The target is an AsnC family transcriptional regulator from Primorskyibacter, or possibly one domain of it: MTTCVFVQIRCKPGTTYLVADAIALKEIHSELYSTSGEYDLLMKLYIPEGEDVGKFINSHMLDIDGLERTMTTMTFKAF

The starting binder is a nanobody: QVQLQESGGGLVQPGGSLRLSCAASGSTSRINLMGWYRQAPGKQRELVAAITYRGYTRYADSVKGRFTISRDNAKNTVYLQMNSLKPEDTAVYYCTARLRGSALRYWGQGTQVTVSS

In silico complex, binder last:
């Protein structure tokens, strides 16, 4: 079973669209939205079975210009 | 719904060029990502090139420097200029589109590109 994960993304000022396009080109997300509050983007994705969640996210995200910080939320059960 | 129609495929000699086009129709106002994937016999479908509405691009390593993706947002059309074609570029090329903020991805029916002497 794949693991559903949410990633909140904080972007440097003025870079939110740049970061969003970089994510879109990676094609790893199922959903991506701009958000209010401490973070600028919310990404939903499914981690392939057998993959390390942290390694998978970092391998795709670390080269994105404008990315300041991420916070990953694991999920366990859908209701 | 979004419909994608590819054109421009065909038979070409090694070293030749082709230009693929893919026009999107239907509910196209939310399209962000457009691009091209290809599938050769016995291989998995692979990314060739992708482009966002704002014009940011990504290319597979095997095509960098030879292929150029572009788009005309007014026509909802994406293009793939393929230069210096090699036999290993032979595949069915599929257009794809993805909506903003959505898991929905659309595929065209594919167009055959054959590079052979």
């Amino acid at each position: 079973m794949t693991t559903c994960v949410f990633v909140q993304i904080r972007c440097k000022p003025g870079t939110t669209y740049l970061v969003a396009d970089a994510i879109a080109l990676k094609e790893i997300h199922s959903e991506l939205y701009s958000t209010s509050g401490e973070y600028d983007l919310l990404m939903k994705l499914y981690i392939p079975e057998g993959e390390d969640v942290g390694k998978f996210i970092n391998s795709h995200m670390l080269d994105i210009d404008g990315l300041e910080r991420t916070m990953t939320t694991m999920t366990f059960k859908a209701f | 719904q979004v419909q994608l129609q590819e054109s421009g495929g065909g038979l070409v000699q090694p070293g030749g060029s082709l230009r693929l086009s893919c026009a999107a129709s239907g509910s196209t106002s939310r399209i962000n990502l457009m691009g091209w994937y290809r599938q050769a016999p016995g291989k998995q479908r692979e990314l060739v090139a992708a482009i966002t509405y704002r014009g940011y691009t990504r290319y597979a390593d095997s095509v960098k420097g030879r292929f150029t993706i572009s788009r005309d947002n007014a026509k909802n059309t994406v293009y793939l200029q393929m230069n210096s074609l090699k036999p290993e570029d032979t595949a069915v090329y599929y257009c794809t589109a993805r909506l903003r903020g959505s898991a929905l991805r659309y595929w065209g029916q594919g167009t055959q590109v054959t590079v052979s002497s």

The site has a helical face bearing Y17, L18, D21, A22, A24, L25 and K26, a loop with E27 and H29, and a strand running from S30 to Y33. The nanobody lays CDR2 against the helix and CDR3 along the strand, while its L33, Y37 and R105 meet target E27 in between. Numbering is sequential along each chain and follows no antibody scheme. Nothing here has been assayed: all structures and effects on binding are computed predictions.

## Round 1: R58W/R105N

Binder R58 lies against target L25 and hydrogen bonds to its backbone, while binder R105 forms a salt bridge with target E27. With R58W/R105N, predicted binding comes out far weaker than for the starting design, which remains the current lead. The variant has no reliable pose. Both polar links are probably lost, though this round cannot apportion the damage.

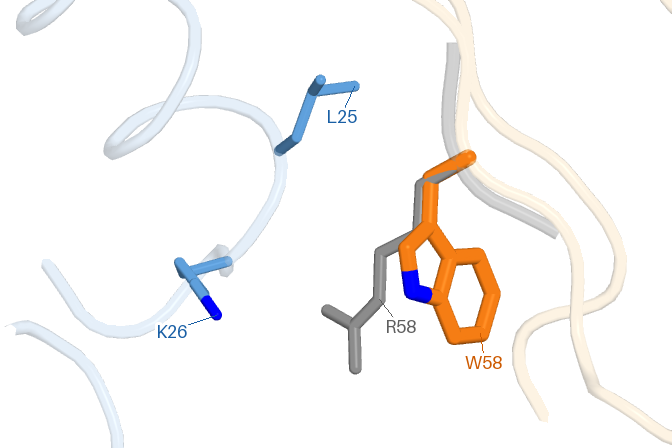
R58W, laid onto the earlier pose near target L25 and K26, with the old side chain gray, the new one orange and target residues blue. These views use one predicted model apiece and draw its polar contacts as dashes; a bond that most other predictions lack is treated as absent in the text.

## Round 2: I51L/Y56I

In CDR2, I51 only grazes target L25, whereas Y56 rests on target L18 and D21. Consider I51L/Y56I, which tends to worsen modelled binding. No dependable pose emerges. A short, branched isoleucine may cover the helix less well than tyrosine, but I51L could also contribute.

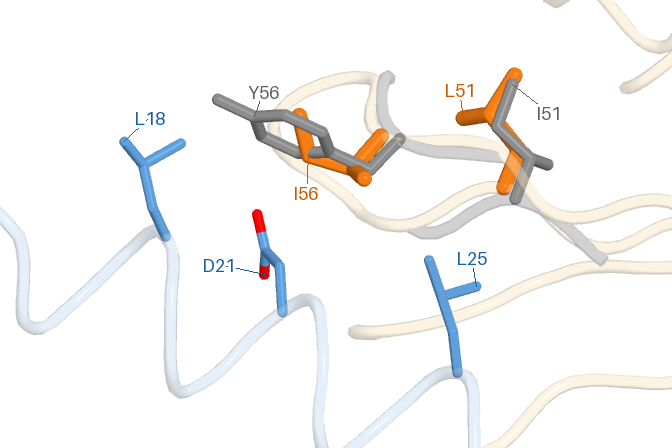
Y56I and I51L beside target L18, D21 and L25.

## Round 3: G101L/R105E

The backbone of binder G101 hydrogen bonds to target Y33, and binder R105 pairs with target E27. As long as G101L/R105E is included, the binder is expected to fall far short of the current lead. Its placement is uncertain. Glutamate would plausibly repel E27, and leucine may restrict a loop that relies on glycine's flexibility.

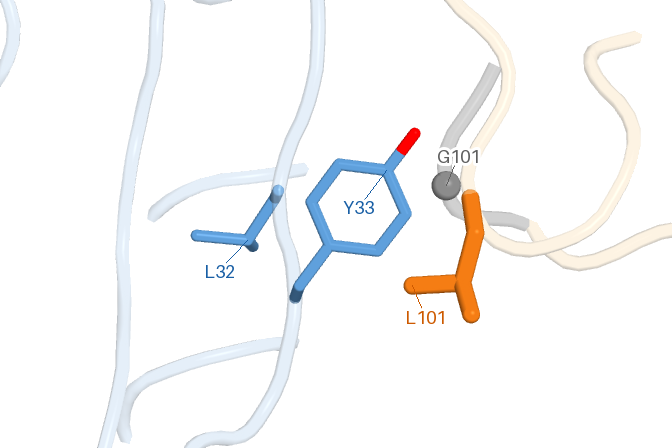
G101L, laid onto the earlier pose, with target L32 and Y33.

## Round 4: Y56K/R98N

Binder Y56 covers target L18 and D21. In CDR3, R98 leans on target H29 and hydrogen bonds to the backbone of H29 and S30. With Y56K/R98N, computed binding comes out far weaker than for the current lead, and the pose is unresolved. A charge beside the nonpolar L18 may be costly, but the two edits cannot be separated.

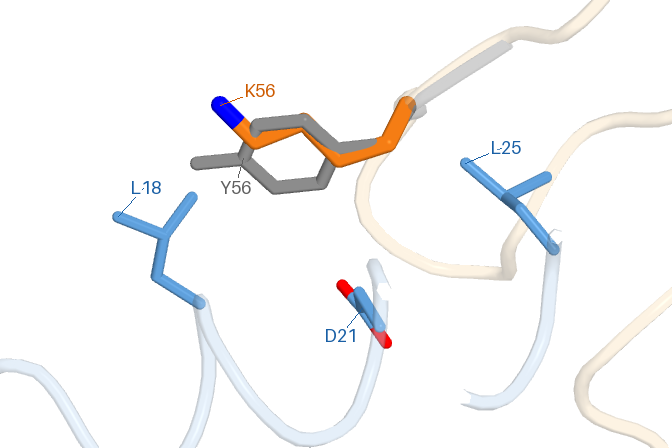
Y56K, laid onto the earlier pose, with target L18, D21 and L25.

## Round 5: R54M

In CDR2, R54 lies against target Y17 and D21 and forms a salt bridge with the latter. Consider R54M, which tends to weaken predicted binding. There is no trustworthy pose to inspect. Methionine keeps a long, flexible chain, so the loss suggests that arginine's charged head matters.

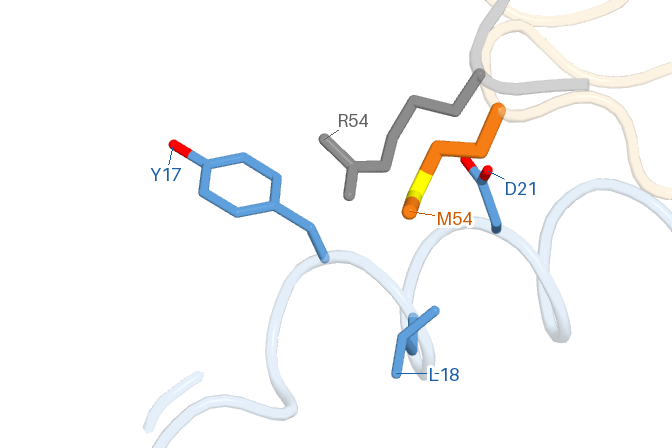
R54M beside target Y17, L18 and D21.

## Round 6: R54I

The same arginine, over target Y17 and D21, now becomes isoleucine. As long as it carries R54I, the binder is predicted to underperform the current lead. Again it cannot be placed reliably. Isoleucine probably lacks both the reach for Y17 and the charge to complement D21.

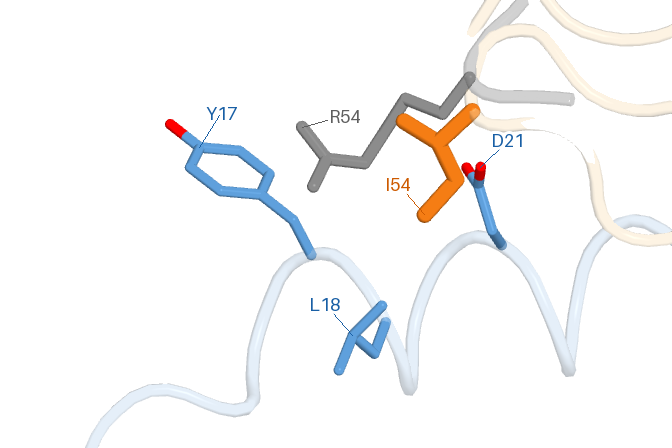
R54I beside target Y17, L18 and D21.

## Round 7: R30S/A103S

Binder R30, in CDR1, makes no consistent target contact. Binder A103 sits against target S30, with a hydrogen bond joining their backbones. With R30S/A103S, predicted binding comes out about equal to the current lead, and neither edit is kept. Binder position 30 still has no steady partner, and S103 preserves both contacts, as one might expect when the hydrogen bond uses only main-chain atoms.

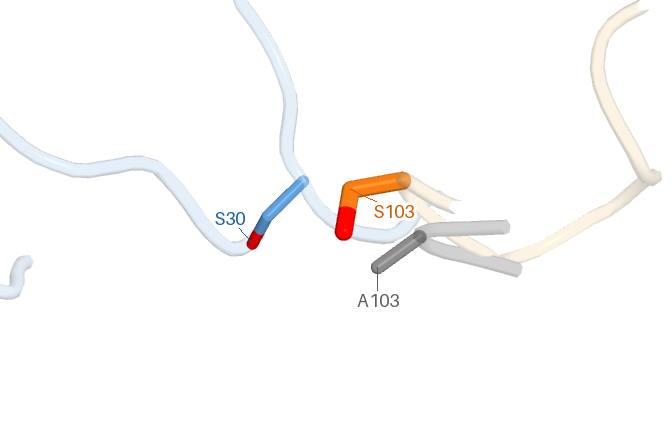
A103S beside target S30.

## Round 8: N32E

In CDR1, N32 just brushes target D21 and A24. Consider N32E, which tends to leave modelled binding alone and is not carried forward. The glutamate puts a negative charge near D21, and binder T52 loses its hydrogen bond to that aspartate. Both changes look unfavorable, so the contacts do not explain the neutral result.

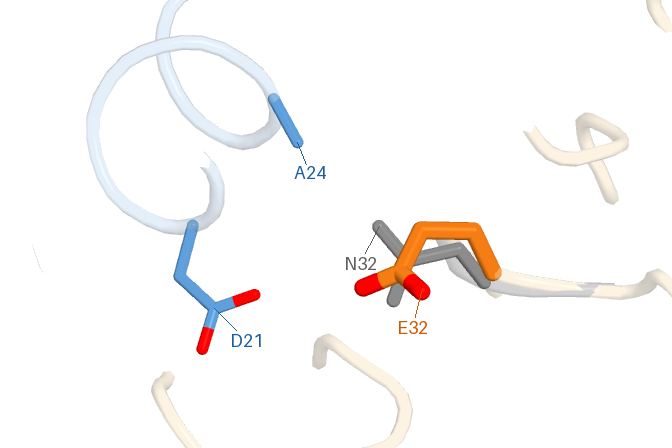
N32E beside target D21 and A24.

## Round 9: R58W

This time tryptophan alone replaces binder R58, which contacts target L25 and hydrogen bonds to its backbone. As long as R58W is included, the binder is expected to trail the current lead. No clear pose results; the rigid ring may be unable to reproduce arginine's hydrogen bond. The loss is smaller than in round 1, suggesting that R105N adds a cost there.

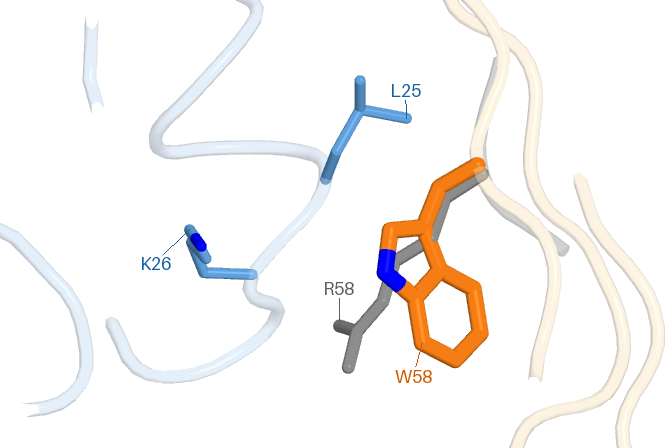
R58W beside target L25 and K26.

## Round 10: R54K

Lysine replaces binder R54, keeping a positive charge where arginine meets target Y17 and D21. With R54K, computed binding comes out weaker than for the current lead, and the pose is uncertain. Charge alone is apparently insufficient. Arginine's flat guanidinium group may be better at lying against a tyrosine while reaching an aspartate.

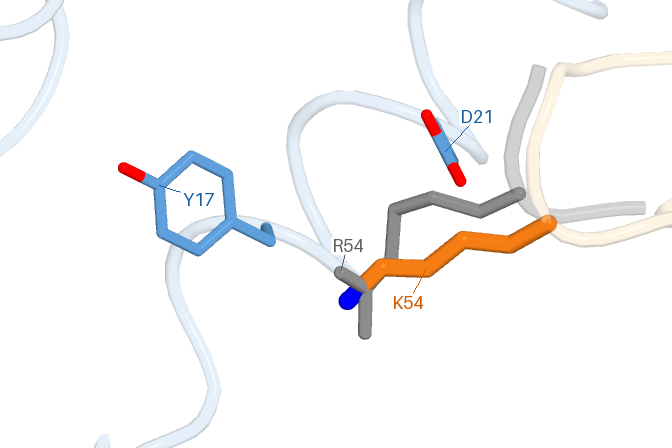
R54K beside target Y17 and D21.

## Round 11: R105K

The same exchange is made at binder R105, the salt-bridge partner of target E27. Consider R105K, which tends to improve predicted binding and becomes the current lead. K105 keeps the salt bridge, and binder L33 gains contact with target L25. The slimmer cation may let the surfaces settle together differently. In this model, binder R54 still rests on target Y17 and D21, though without a clear salt bridge.

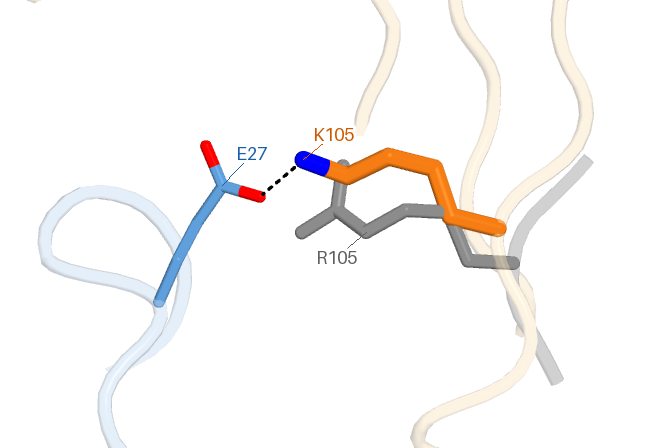
R105K beside target E27.

## Round 12: R58Y

On the lead carrying K105, tyrosine replaces binder R58, which touches target L25 and hydrogen bonds to its backbone. As long as R58Y is present, the binder is predicted to underperform the current lead. Y58 still lies against L25, but the hydrogen bond is gone. Together with R58W, this suggests that aromatic bulk cannot replace that polar link.

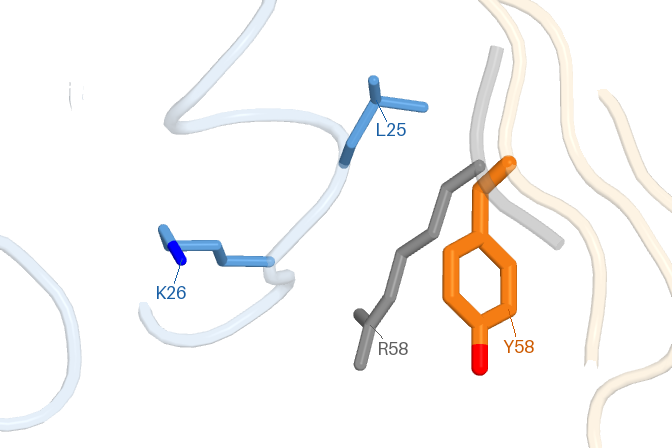
R58Y beside target L25 and K26.

## Round 13: R54I

Isoleucine again replaces binder R54 over target Y17 and D21, now with K105 present. With R54I, modelled binding comes out far weaker than for the current lead. The variant has no dependable pose. Since this lead shows no clear salt bridge there, arginine's reach and shape probably count in their own right.

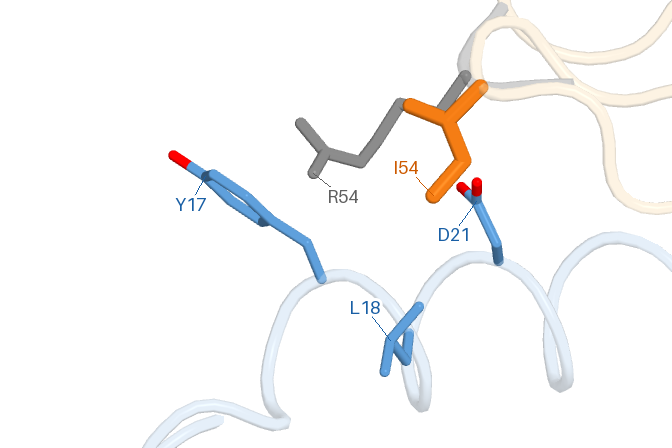
R54I beside target Y17, L18 and D21.

## Round 14: R54Y

Next, an aromatic ring takes the place of binder R54 against target Y17 and D21. Consider R54Y, which tends to worsen computed binding and leaves the placement unresolved. Size alone seems no more sufficient than charge alone, so the position may need arginine's particular combination of length, flatness and charge.

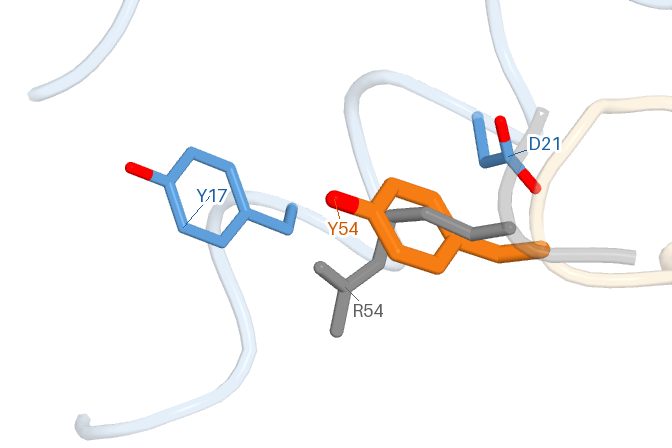
R54Y beside target Y17 and D21.

## Round 15: Y56M

Methionine replaces binder Y56, which rests on target L18 and D21. As long as Y56M is included, the binder is expected to outbind the current lead, so the edit is kept alongside R105K. M56 retains both contacts and adds target A22 and L25, although binder L33 loses touch with L25. A flexible, unbranched, nonpolar chain probably follows this mostly hydrophobic helix face better than a rigid ring.

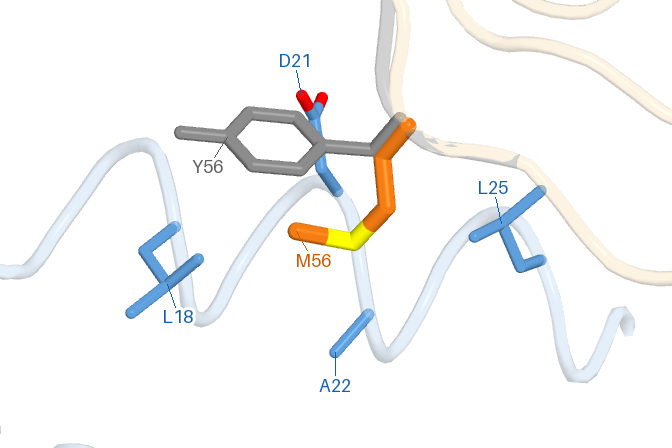
Y56M beside target L18, D21, A22 and L25.

## Round 16: S102H/K105P

In CDR3, S102 skims target S30, and K105 pairs with target E27. With S102H/K105P, predicted binding comes out weaker than for the current lead. H102 makes only the same glancing contact, while P105 has no lasting partner. The lost salt bridge is a likely cause, though proline's backbone restraint or the histidine could contribute.

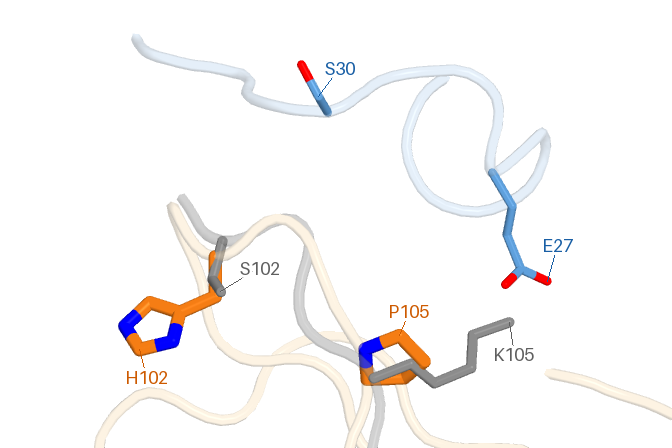
S102H and K105P beside target E27 and S30.

## Round 17: R98T/S102R

Binder R98 lies on target H29 and hydrogen bonds to the backbone of H29 and S30, while binder S102 scarcely reaches S30. Consider R98T/S102R, which improves modelled binding by a large margin and joins the current lead.

T98 gives up those contacts and only grazes target E27, while R102 settles against target E31. Binder G101 gains a backbone-to-backbone hydrogen bond with target L32, binder A103 reaches target H29, and binder L33 regains target L25. A smaller residue at 98 may let CDR3 fit the strand more closely, and arginine should suit the acidic E31, although no salt bridge is seen. Neither edit is tested alone, so the credit belongs to the pair.

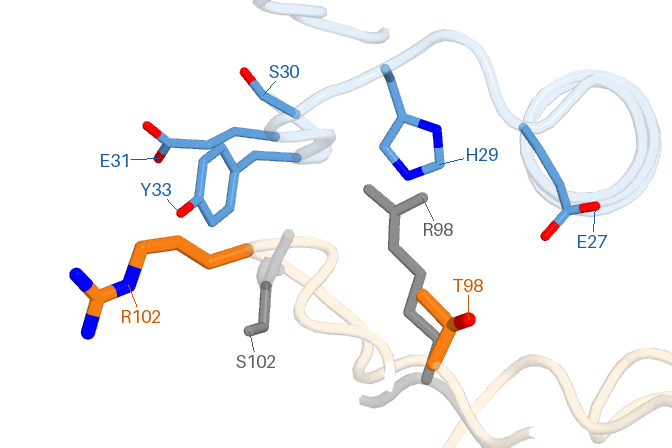
R98T and S102R beside target E27, H29, S30, E31 and Y33.

## Round 18: R54I/R58S

Binder R54 covers target Y17 and D21, and binder R58 contacts target L25 and hydrogen bonds to its backbone. As long as R54I/R58S is included, the binder is predicted to fall far behind the current lead. I54 keeps only D21, S58 touches L25 without the hydrogen bond, and binder L33 loses L25. Both shorter side chains probably weaken the hold on the helix, in line with the earlier single edits at these positions.

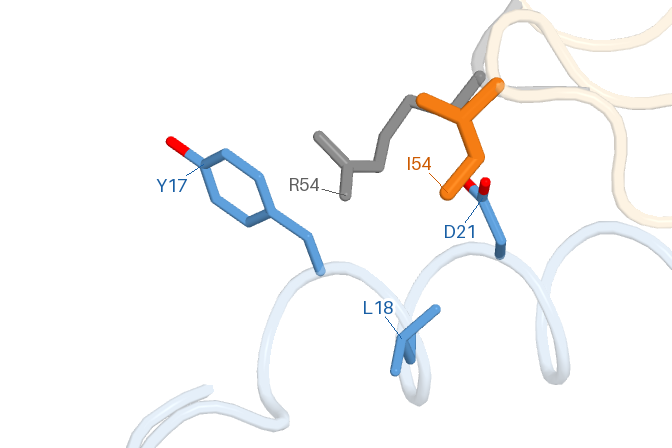
R54I beside target Y17, L18 and D21.

## The final design

The best design comes from round 17, carries Y56M/R98T/S102R/R105K, and is predicted to bind far better than the start, with a confidently modelled interface: QVQLQESGGGLVQPGGSLRLSCAASGSTSRINLMGWYRQAPGKQRELVAAITYRGMTRYADSVKGRFTISRDNAKNTVYLQMNSLKPEDTAVYYCTATLRGRALKYWGQGTQVTVSS

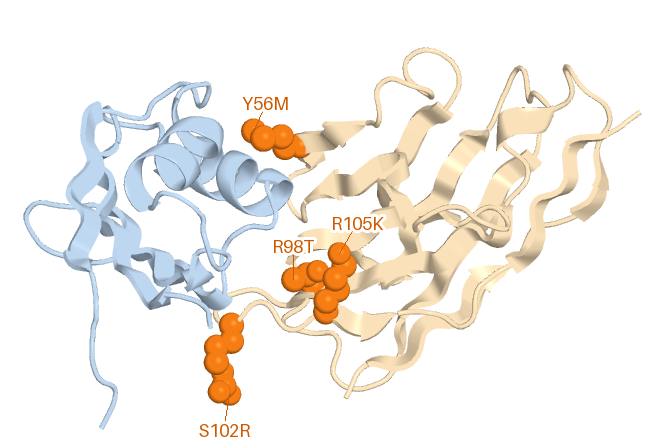
The final complex, with the target pale blue, the binder pale orange and the side chains that differ from the start as orange spheres.

## What this target wants

On the helix, the predictions favor a flexible, nonpolar methionine at binder position 56, spanning target L18, D21, A22 and L25, with an arginine on either side. R54 covers target Y17 and D21, and R58 hydrogen bonds to the backbone of target L25. Binder T52, never edited, adds a hydrogen bond to D21.

At target E27, they favor a positive charge at binder position 105, with lysine ahead of arginine, alongside contacts from the binder's unedited L33 and Y37. Along the strand, they favor T98 and R102 together, with binder G101 and A103 bonded backbone to backbone with target L32 and S30. Position 103 appears to accept either alanine or serine.

The predictions argue against replacing binder R54, even with lysine, and against trading R58 for an aromatic ring. They also disfavor every variant lacking a positive charge at 105, and those with isoleucine or lysine at 56 or leucine at 101, although each of these is seen only alongside a second edit.